Researcher: A loop leucine near an arginine-rich helix marks this site on the Copia-like polyprotein/retrotransposon from Ceratobasidium sp. AG-Ba.

The target sequence is: MSNTGGTTGGTTAPNPNSSPLTTTAVLPSSSGSIRIPPLRGSENWRIWRVRMEDLLGELELMEYVDGMKAKPSTGASSLADWQKSDRKARGIIRRCVDDTVMTNILACETSSDVWTQLKQLYKVADIVAIIELR

The starting antibody Fv is: VH: QVQLQQSGPGLVKPSGTLSLTCAVSGAFDIDEYYWSWVRQSPGRGLEWIGGIFNGDIILYSPSLKSRVTMSVDQPKNQFSLHLTSVTAADTAVYYCARRGDGEEYWGQGTLVTVSS VL: DIQLTQSPSSLSVSVGDRVTITCRASQAIFLLSAWYQQKPGKAPKLLLYAVDKLASGVPSRFSGSGSGTDFTLTISSLQPEDFATYYCQHFLRGIFFGGGTKVEIK

Computed backbone of the complex, before any changes:
Amino acid sequence: MSNTGGTTGGTTAPNPNSSPLTTTAVLPSSSGSIRIPPLRGSENWRIWRVRMEDLLGELELMEYVDGMKAKPSTGASSLADWQKSDRKARGIIRRCVDDTVMTNILACETSSDVWTQLKQLYKVADIVAIIELR
Amino acid sequence: QVQLQQSGPGLVKPSGTLSLTCAVSGAFDIDEYYWSWVRQSPGRGLEWIGGIFNGDIILYSPSLKSRVTMSVDQPKNQFSLHLTSVTAADTAVYYCARRGDGEEYWGQGTLVTVSS
Amino acid sequence: DIQLTQSPSSLSVSVGDRVTITCRASQAIFLLSAWYQQKPGKAPKLLLYAVDKLASGVPSRFSGSGSGTDFTLTISSLQPEDFATYYCQHFLRGIFFGGGTKVEIK
């Protein structure tokens, strides 16, 4: 929770009247950089998720985010390399959420925890959307 | 191994400023860890004061945010707490802490008494 | 703000007992929970985070579970060093602690 925003988040949430350029995150890609509108909440979860999964897959980071590459045991020789990749994945996700969403994931220590927390907060509409598409 | 060593005066006059410093031995990567101050008193239990996240996000407890400031002195591997306009209600044991990578390290605690 | 209600406030138990402490959040916090142990005169020690993940060096007799708003700390077989006060914590839009549960020798 931001000390300037109390329980509702900060002043950094995208303004609908803002220029489109102020509402995109610049993220690394395998071919340079890419612009993705930040996650604001349930209203843009579906398209944000697809774009983020595509990027993380391209960067070979999705396996950390979806938990398929589990964190090694404390003391394992592979732990440091895992942590470096996981922190990169977590950083990419964090750079692509607005400040209100950021306050909901600050305590998540791994990228898979961030991803799970975001899904639990914002994905609820998938079931409703499937029903409505009928 | 990471150790957090607290320093600062244990007695502060009413209306004064409580100032504490946490010196960190070992990794002081401000960008990767959650760094915080927490206090504890018999009548209030554990109370979070504020924290530094991701190197540049500082959050303060809503009840204290008008009186609290945290700062980082990266060359000295230190982060500090300042609480202004103190009253007897601010008498507590103050702790600094670092959390990350499934671990949390705490300072030794500093009893700060607000008294004339 | 999201309030945490811890129960019970105290337990009188014996070595070897299974101990269960519950924490209820006033809103869903999902993964943003933690449990702490504190002994007199010492700083709190992180036991569990993200519902069920053990902090480094914490014995496997400690476990956690939870579902959105309801979270449980379990000690499967209490050891003499486990007599302490236990706190739950959430970290959703700020940090708050529960009121604590004192686990005492019967």

Modeller: Every structure and outcome here is predicted, and none is measured. Binder residues are marked heavy or light, with numbering sequential along each chain. Each round is compared with the baseline, the best design so far.

Researcher: What happens with heavy Leu59Asn/Tyr60Thr in CDR-H2 and light Arg93Leu in CDR-L3?

Modeller: Predicted binding is greatly reduced, and no reliable pose emerges. Light Arg93 hydrogen-bonds to target Asn104 in the baseline, so disturbing it may matter, but the swaps cannot be separated.

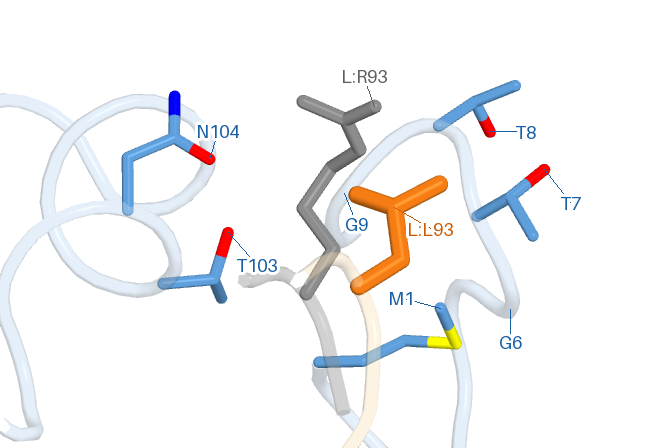
Light Arg93Leu, old side chain gray and new orange, appears with target Thr103 and Asn104 in blue. In every panel, a dashed line is a polar contact in that particular model; some don't hold up in repeat predictions, and the text doesn't count them.

Researcher: And heavy Phe53Leu in CDR-H2 with light Ile29Asn in CDR-L1?

Modeller: They score far below the baseline, with no dependable placement. Heavy Phe53 normally rests against target Leu106, while the light Ile29 backbone hydrogen-bonds to target Gln117. Either contact could be upset.

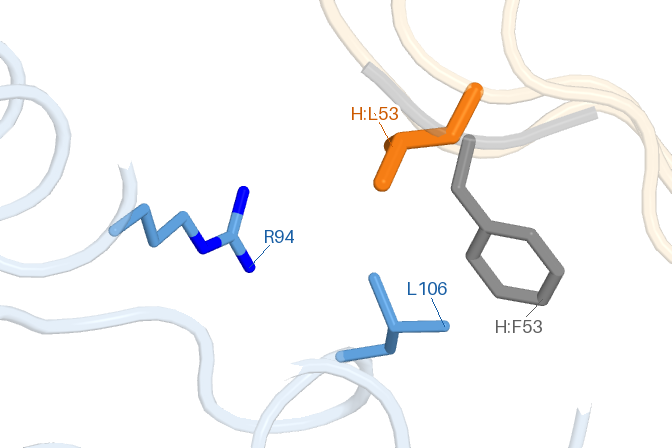
Heavy Phe53Leu is shown with target Arg94 and Leu106.

Researcher: What about heavy Gly100Gln in CDR-H3?

Modeller: It is predicted to be deleterious. Glycine grazes target Glu109; glutamine adds only a brush with target Arg87, and the pose moves. The loop may need glycine's flexibility.

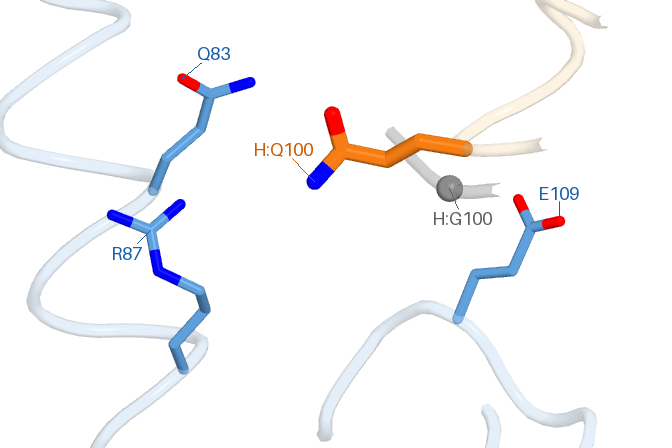
Heavy Gly100Gln appears with target Arg87 and Glu109.

Researcher: How does light Phe30Gly in CDR-L1 fare?

Modeller: Predicted binding is essentially unchanged, so the baseline stays. Packing against target Gln120 and Leu121 fades, perhaps offset by a new salt bridge from heavy Asp101 to target Lys71.

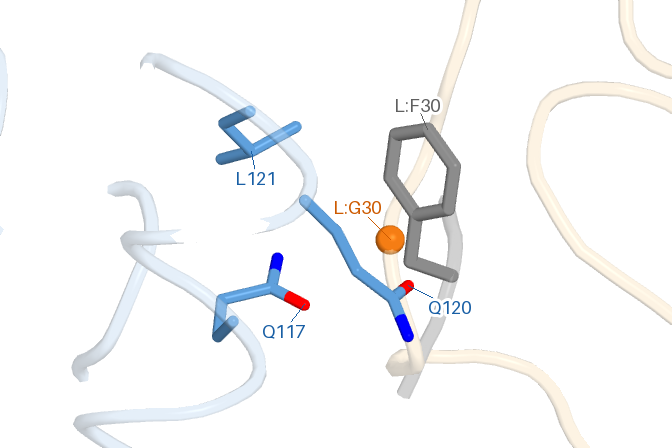
Light Phe30Gly is drawn with target Gln120 and Leu121.

Researcher: And light Lys53Gln in CDR-L2?

Modeller: It scores below the baseline. Uncharged glutamine cannot keep the salt bridge to target Asp113, a likely cause, and the binder shifts.

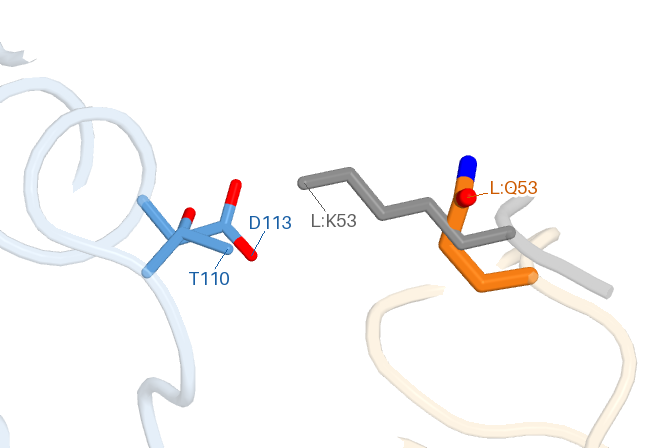
Light Lys53Gln appears with target Thr110 and Asp113.

Researcher: What of heavy Ile57Leu/Tyr60Trp in CDR-H2?

Modeller: The pair is predicted to be neutral and is not kept. Heavy Leu57 retains packing against target Met102 and Leu106 and adds Asp99, while heavy position 60 makes no lasting contact either way. In the shifted pose, heavy Glu32 loses its salt bridge to target Arg87.

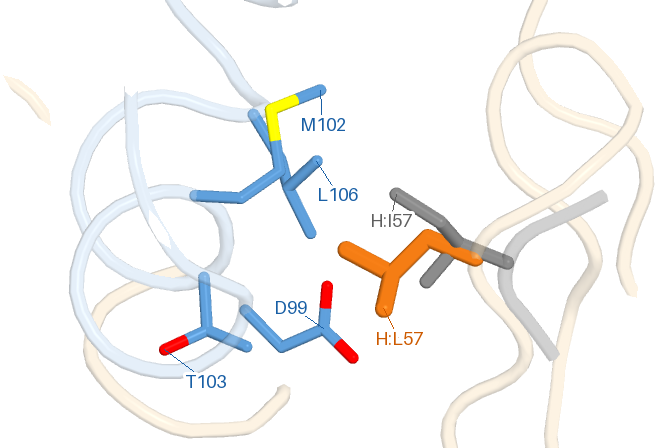
Heavy Ile57Leu is shown with target Asp99, Met102 and Leu106.

Researcher: What about light Phe91Ser in CDR-L3?

Modeller: Predicted binding is improved, making this the baseline. The ring lies against target Ala107, which serine hardly reaches. Less bulk may ease the fit, though the contacts do not explain the gain.

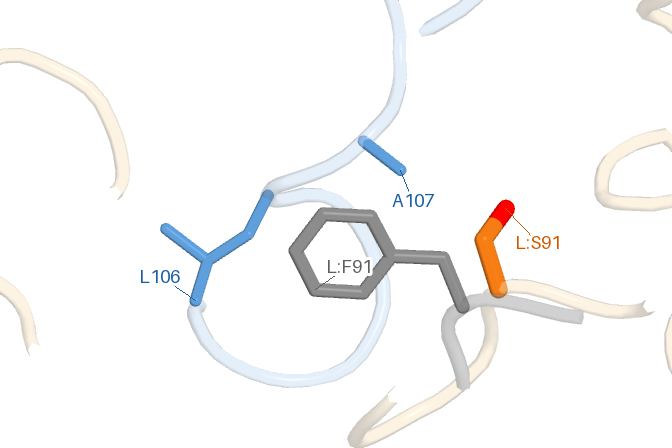
Light Phe91Ser appears with target Leu106 and Ala107.

Researcher: How does light Phe30Gly fare on this baseline?

Modeller: It is predicted to be strongly deleterious. Besides the ring's packing, the backbone hydrogen bonds from light Ile29 and Leu31 to target Gln117 disappear. Here glycine may loosen the whole loop.

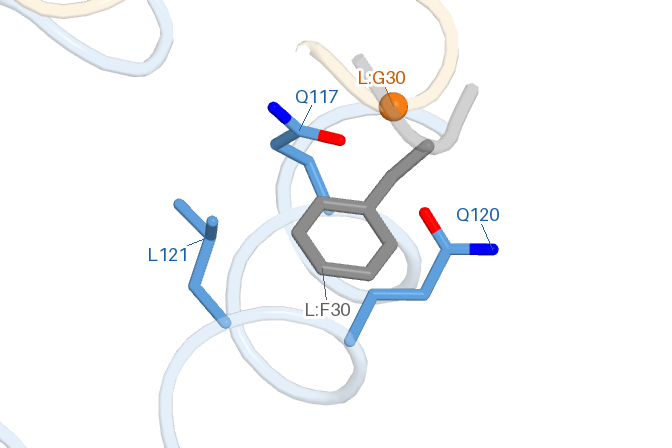
Light Phe30Gly is shown with target Gln117, Gln120 and Leu121.

Researcher: And heavy Gly102Glu in CDR-H3 with light Leu32Gln/Ala50Gly in CDR-L1 and CDR-L2?

Modeller: They score below the baseline. Heavy Glu102 gains a salt bridge to target Lys71, but the pose moves, light position 32 leaves target Ala107, and light position 50 loses its faint touch on target Asp113. Hydrogen bonds lost elsewhere may add to the cost.

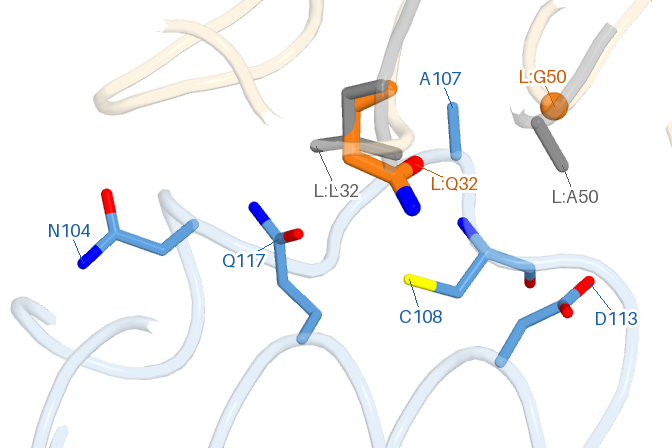
Light Leu32Gln/Ala50Gly appears with target Ala107, Asp113 and Gln117.

Researcher: What of heavy Asp101Lys in CDR-H3 with light Leu32Tyr/Leu92Arg in CDR-L1 and CDR-L3?

Modeller: Predicted binding is sharply reduced, and placement becomes uncertain. The swaps reverse a charge where the backbone bonds to target Glu109 and replace leucines lying against target Ala107, Gln117 and Asn104 with larger residues. Any could be responsible.

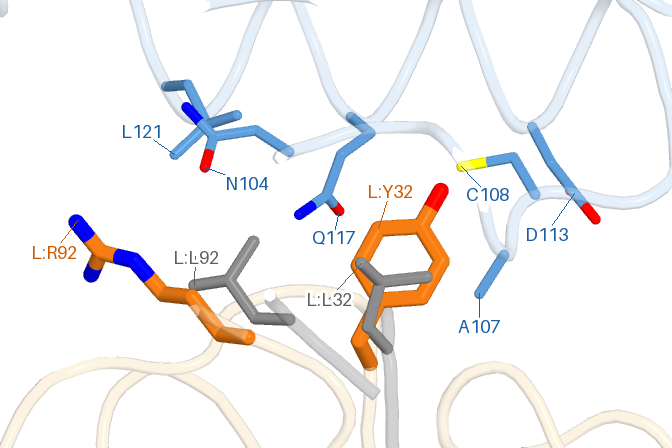
Light Leu32Tyr/Leu92Arg is drawn with target Asn104, Ala107 and Gln117.

Researcher: What if heavy Gly100Gln and light Phe30Gly come together?

Modeller: They score far below the baseline. The glutamine merely skims target Glu109, packing against target Gln120 and Leu121 is lost, and the pose changes. Neither swap appears to rescue the other.

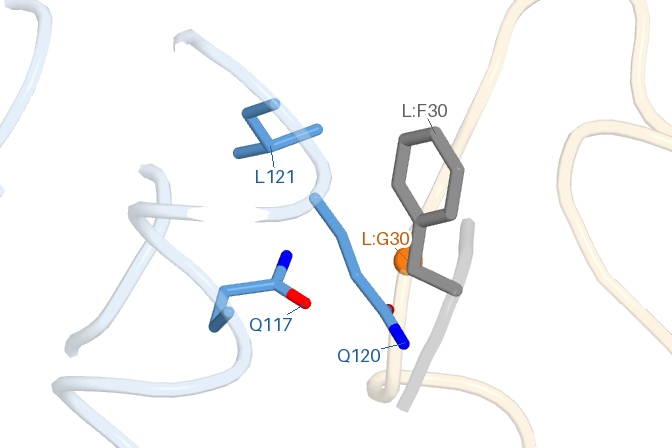
Light Phe30Gly appears with target Gln117, Gln120 and Leu121.

Researcher: And heavy Asp101Lys with light Ser91Leu?

Modeller: This is predicted to be strongly deleterious, with no trustworthy pose. The charge reversal, near target Lys71 and Arg87, is again a suspect, but so is renewed bulk beside target Ala107.

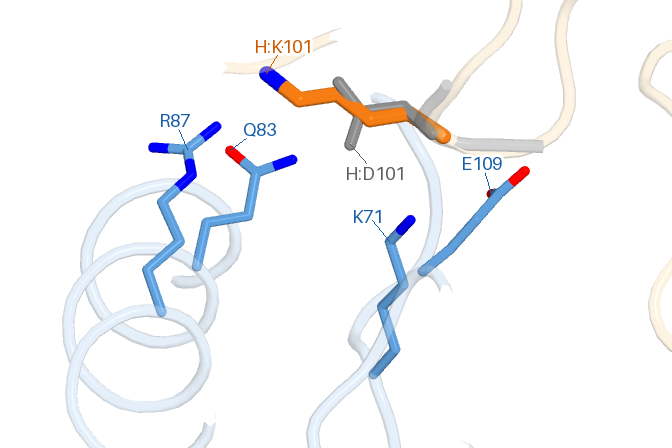
Heavy Asp101Lys is shown with target Lys71, Arg87 and Glu109.

Researcher: What about heavy Gly102Asn with light Phe30Gly/Leu31Asn?

Modeller: The combination is predicted to be beneficial and becomes the baseline. Both light positions release the target stretch from Asp113 to Leu121, and heavy position 102 loses its backbone bond to target Glu109. As the pose shifts, heavy Phe53 settles against target Arg94, while heavy Glu32 and Asn54 gain hydrogen bonds to target Arg90 and Arg87 respectively. Leaning on the heavy chain may make light Phe30 dispensable, though no single swap can take credit.

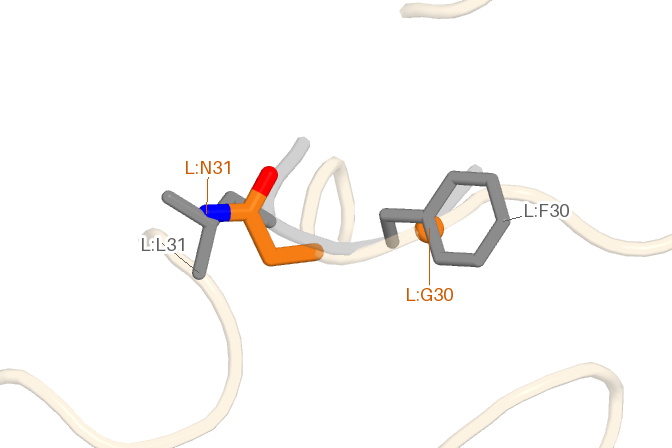
Light Phe30Gly/Leu31Asn is shown with no target residue near enough to draw.

Researcher: How do heavy Leu59Ile in CDR-H2 and light Ile95Val in CDR-L3 fare?

Modeller: They score above the baseline and are carried forward. Heavy Ile59 keeps contact with target Asp99, Met102 and Thr103 and adds Leu106, which light position 95 still touches. Together they may fit that hydrophobic side chain more snugly.

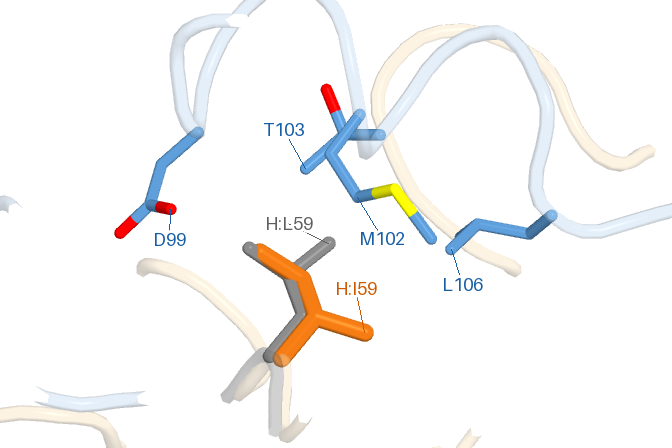
Heavy Leu59Ile appears with target Asp99, Met102, Thr103 and Leu106.

Researcher: And heavy Asp29Ser/Ile59Met, in CDR-H1 and CDR-H2?

Modeller: Predicted binding is greatly reduced, leaving no reliable pose. Serine cannot preserve the salt bridge to target Arg87, and flexible methionine may fit target Met102 and Leu106 less well. Either could contribute.

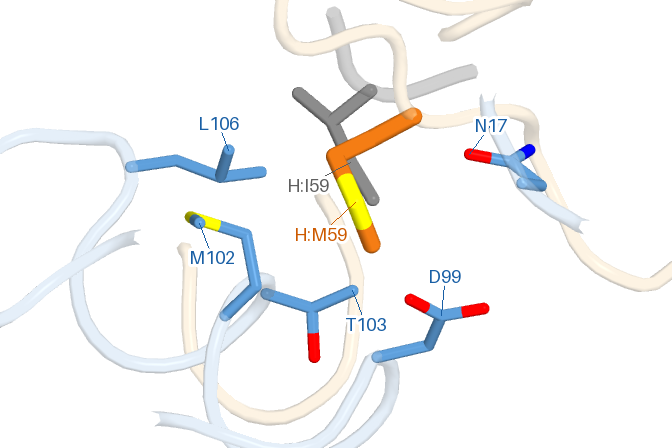
Heavy Ile59Met is drawn with target Met102 and Leu106.

Researcher: What does light Leu92Ser do?

Modeller: It is predicted to be strongly deleterious by itself, and the binder cannot be placed confidently. Leucine lies against target Asn104, and serine is probably too small to supply that packing.

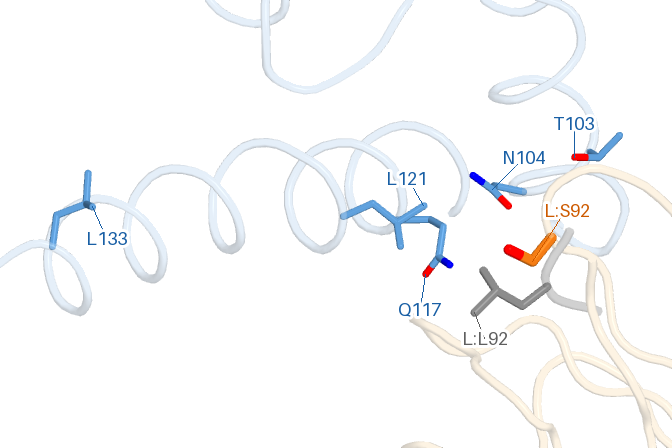
Light Leu92Ser appears with target Thr103 and Asn104.

Researcher: And heavy Asn102Gly with light Leu92Ser/Arg93Gly?

Modeller: They score far below the baseline. In a shifted pose, light Ser92 only grazes target Asn104, and light position 93 loses its backbone bond to target Thr103. Heavy position 102 skims target Glu109 either way, suggesting that the damage lies in CDR-L3.

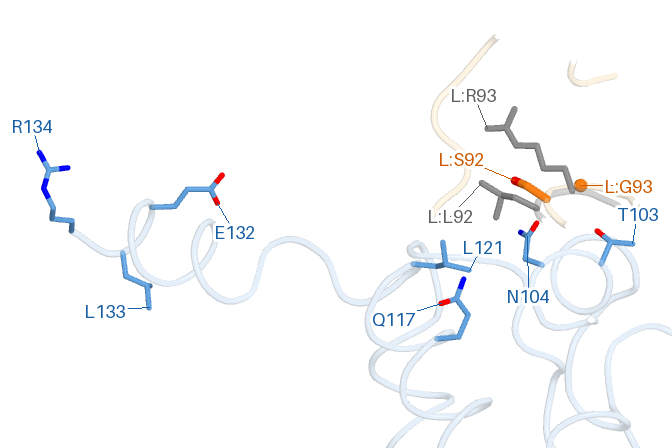
Light Leu92Ser/Arg93Gly is shown with target Thr103 and Asn104.

Researcher: Which design is best overall?

Modeller: The one carrying heavy Leu59Ile/Gly102Asn and light Phe30Gly/Leu31Asn/Phe91Ser/Ile95Val. It scores far above the start, with a confidently predicted interface.

Its sequence is: VH: QVQLQQSGPGLVKPSGTLSLTCAVSGAFDIDEYYWSWVRQSPGRGLEWIGGIFNGDIIIYSPSLKSRVTMSVDQPKNQFSLHLTSVTAADTAVYYCARRGDNEEYWGQGTLVTVSS VL: DIQLTQSPSSLSVSVGDRVTITCRASQAIGNLSAWYQQKPGKAPKLLLYAVDKLASGVPSRFSGSGSGTDFTLTISSLQPEDFATYYCQHSLRGVFFGGGTKVEIK

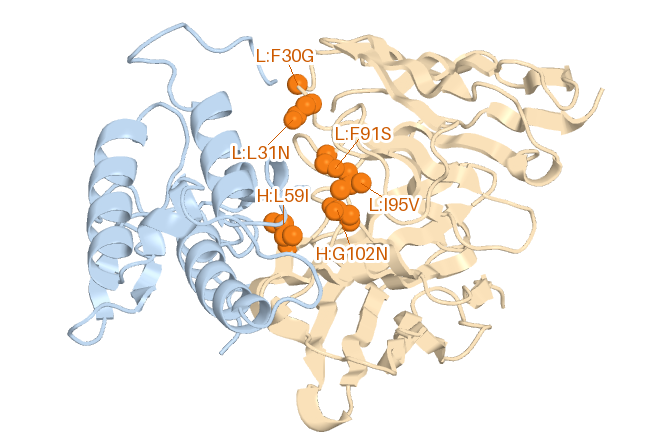
The final complex shows the target in pale blue, the binder in pale orange and changed side chains as orange spheres.

Researcher: What does this target want from a binder?

Modeller: The predictions favor a hydrophobic surround for target Leu106, built from heavy Trp48, Phe53 and Ile59 and light Val95. Around it they favor complementary charges: acidic heavy Asp29, Asp31 and Glu32 at target Arg87, with that glutamate also reaching target Arg90, heavy Asp56 at target Arg95, heavy Asp101 at target Lys71, and heavy Arg99 at target Glu109.

They also favor leucine at light 92 against target Asn104, backbone hydrogen bonds from light Arg93 and Gly94 to target Thr103, small serine at light 91 and glycine at heavy 100. They disfavor serine at light 92 and, in the starting pose, glutamine at light 53. Removing the acids at heavy 29 or 101 looks risky, though that evidence comes only from combined swaps. Giving up light Phe30 is favored only alongside swaps that bring new heavy-chain contacts with the arginine-rich helix.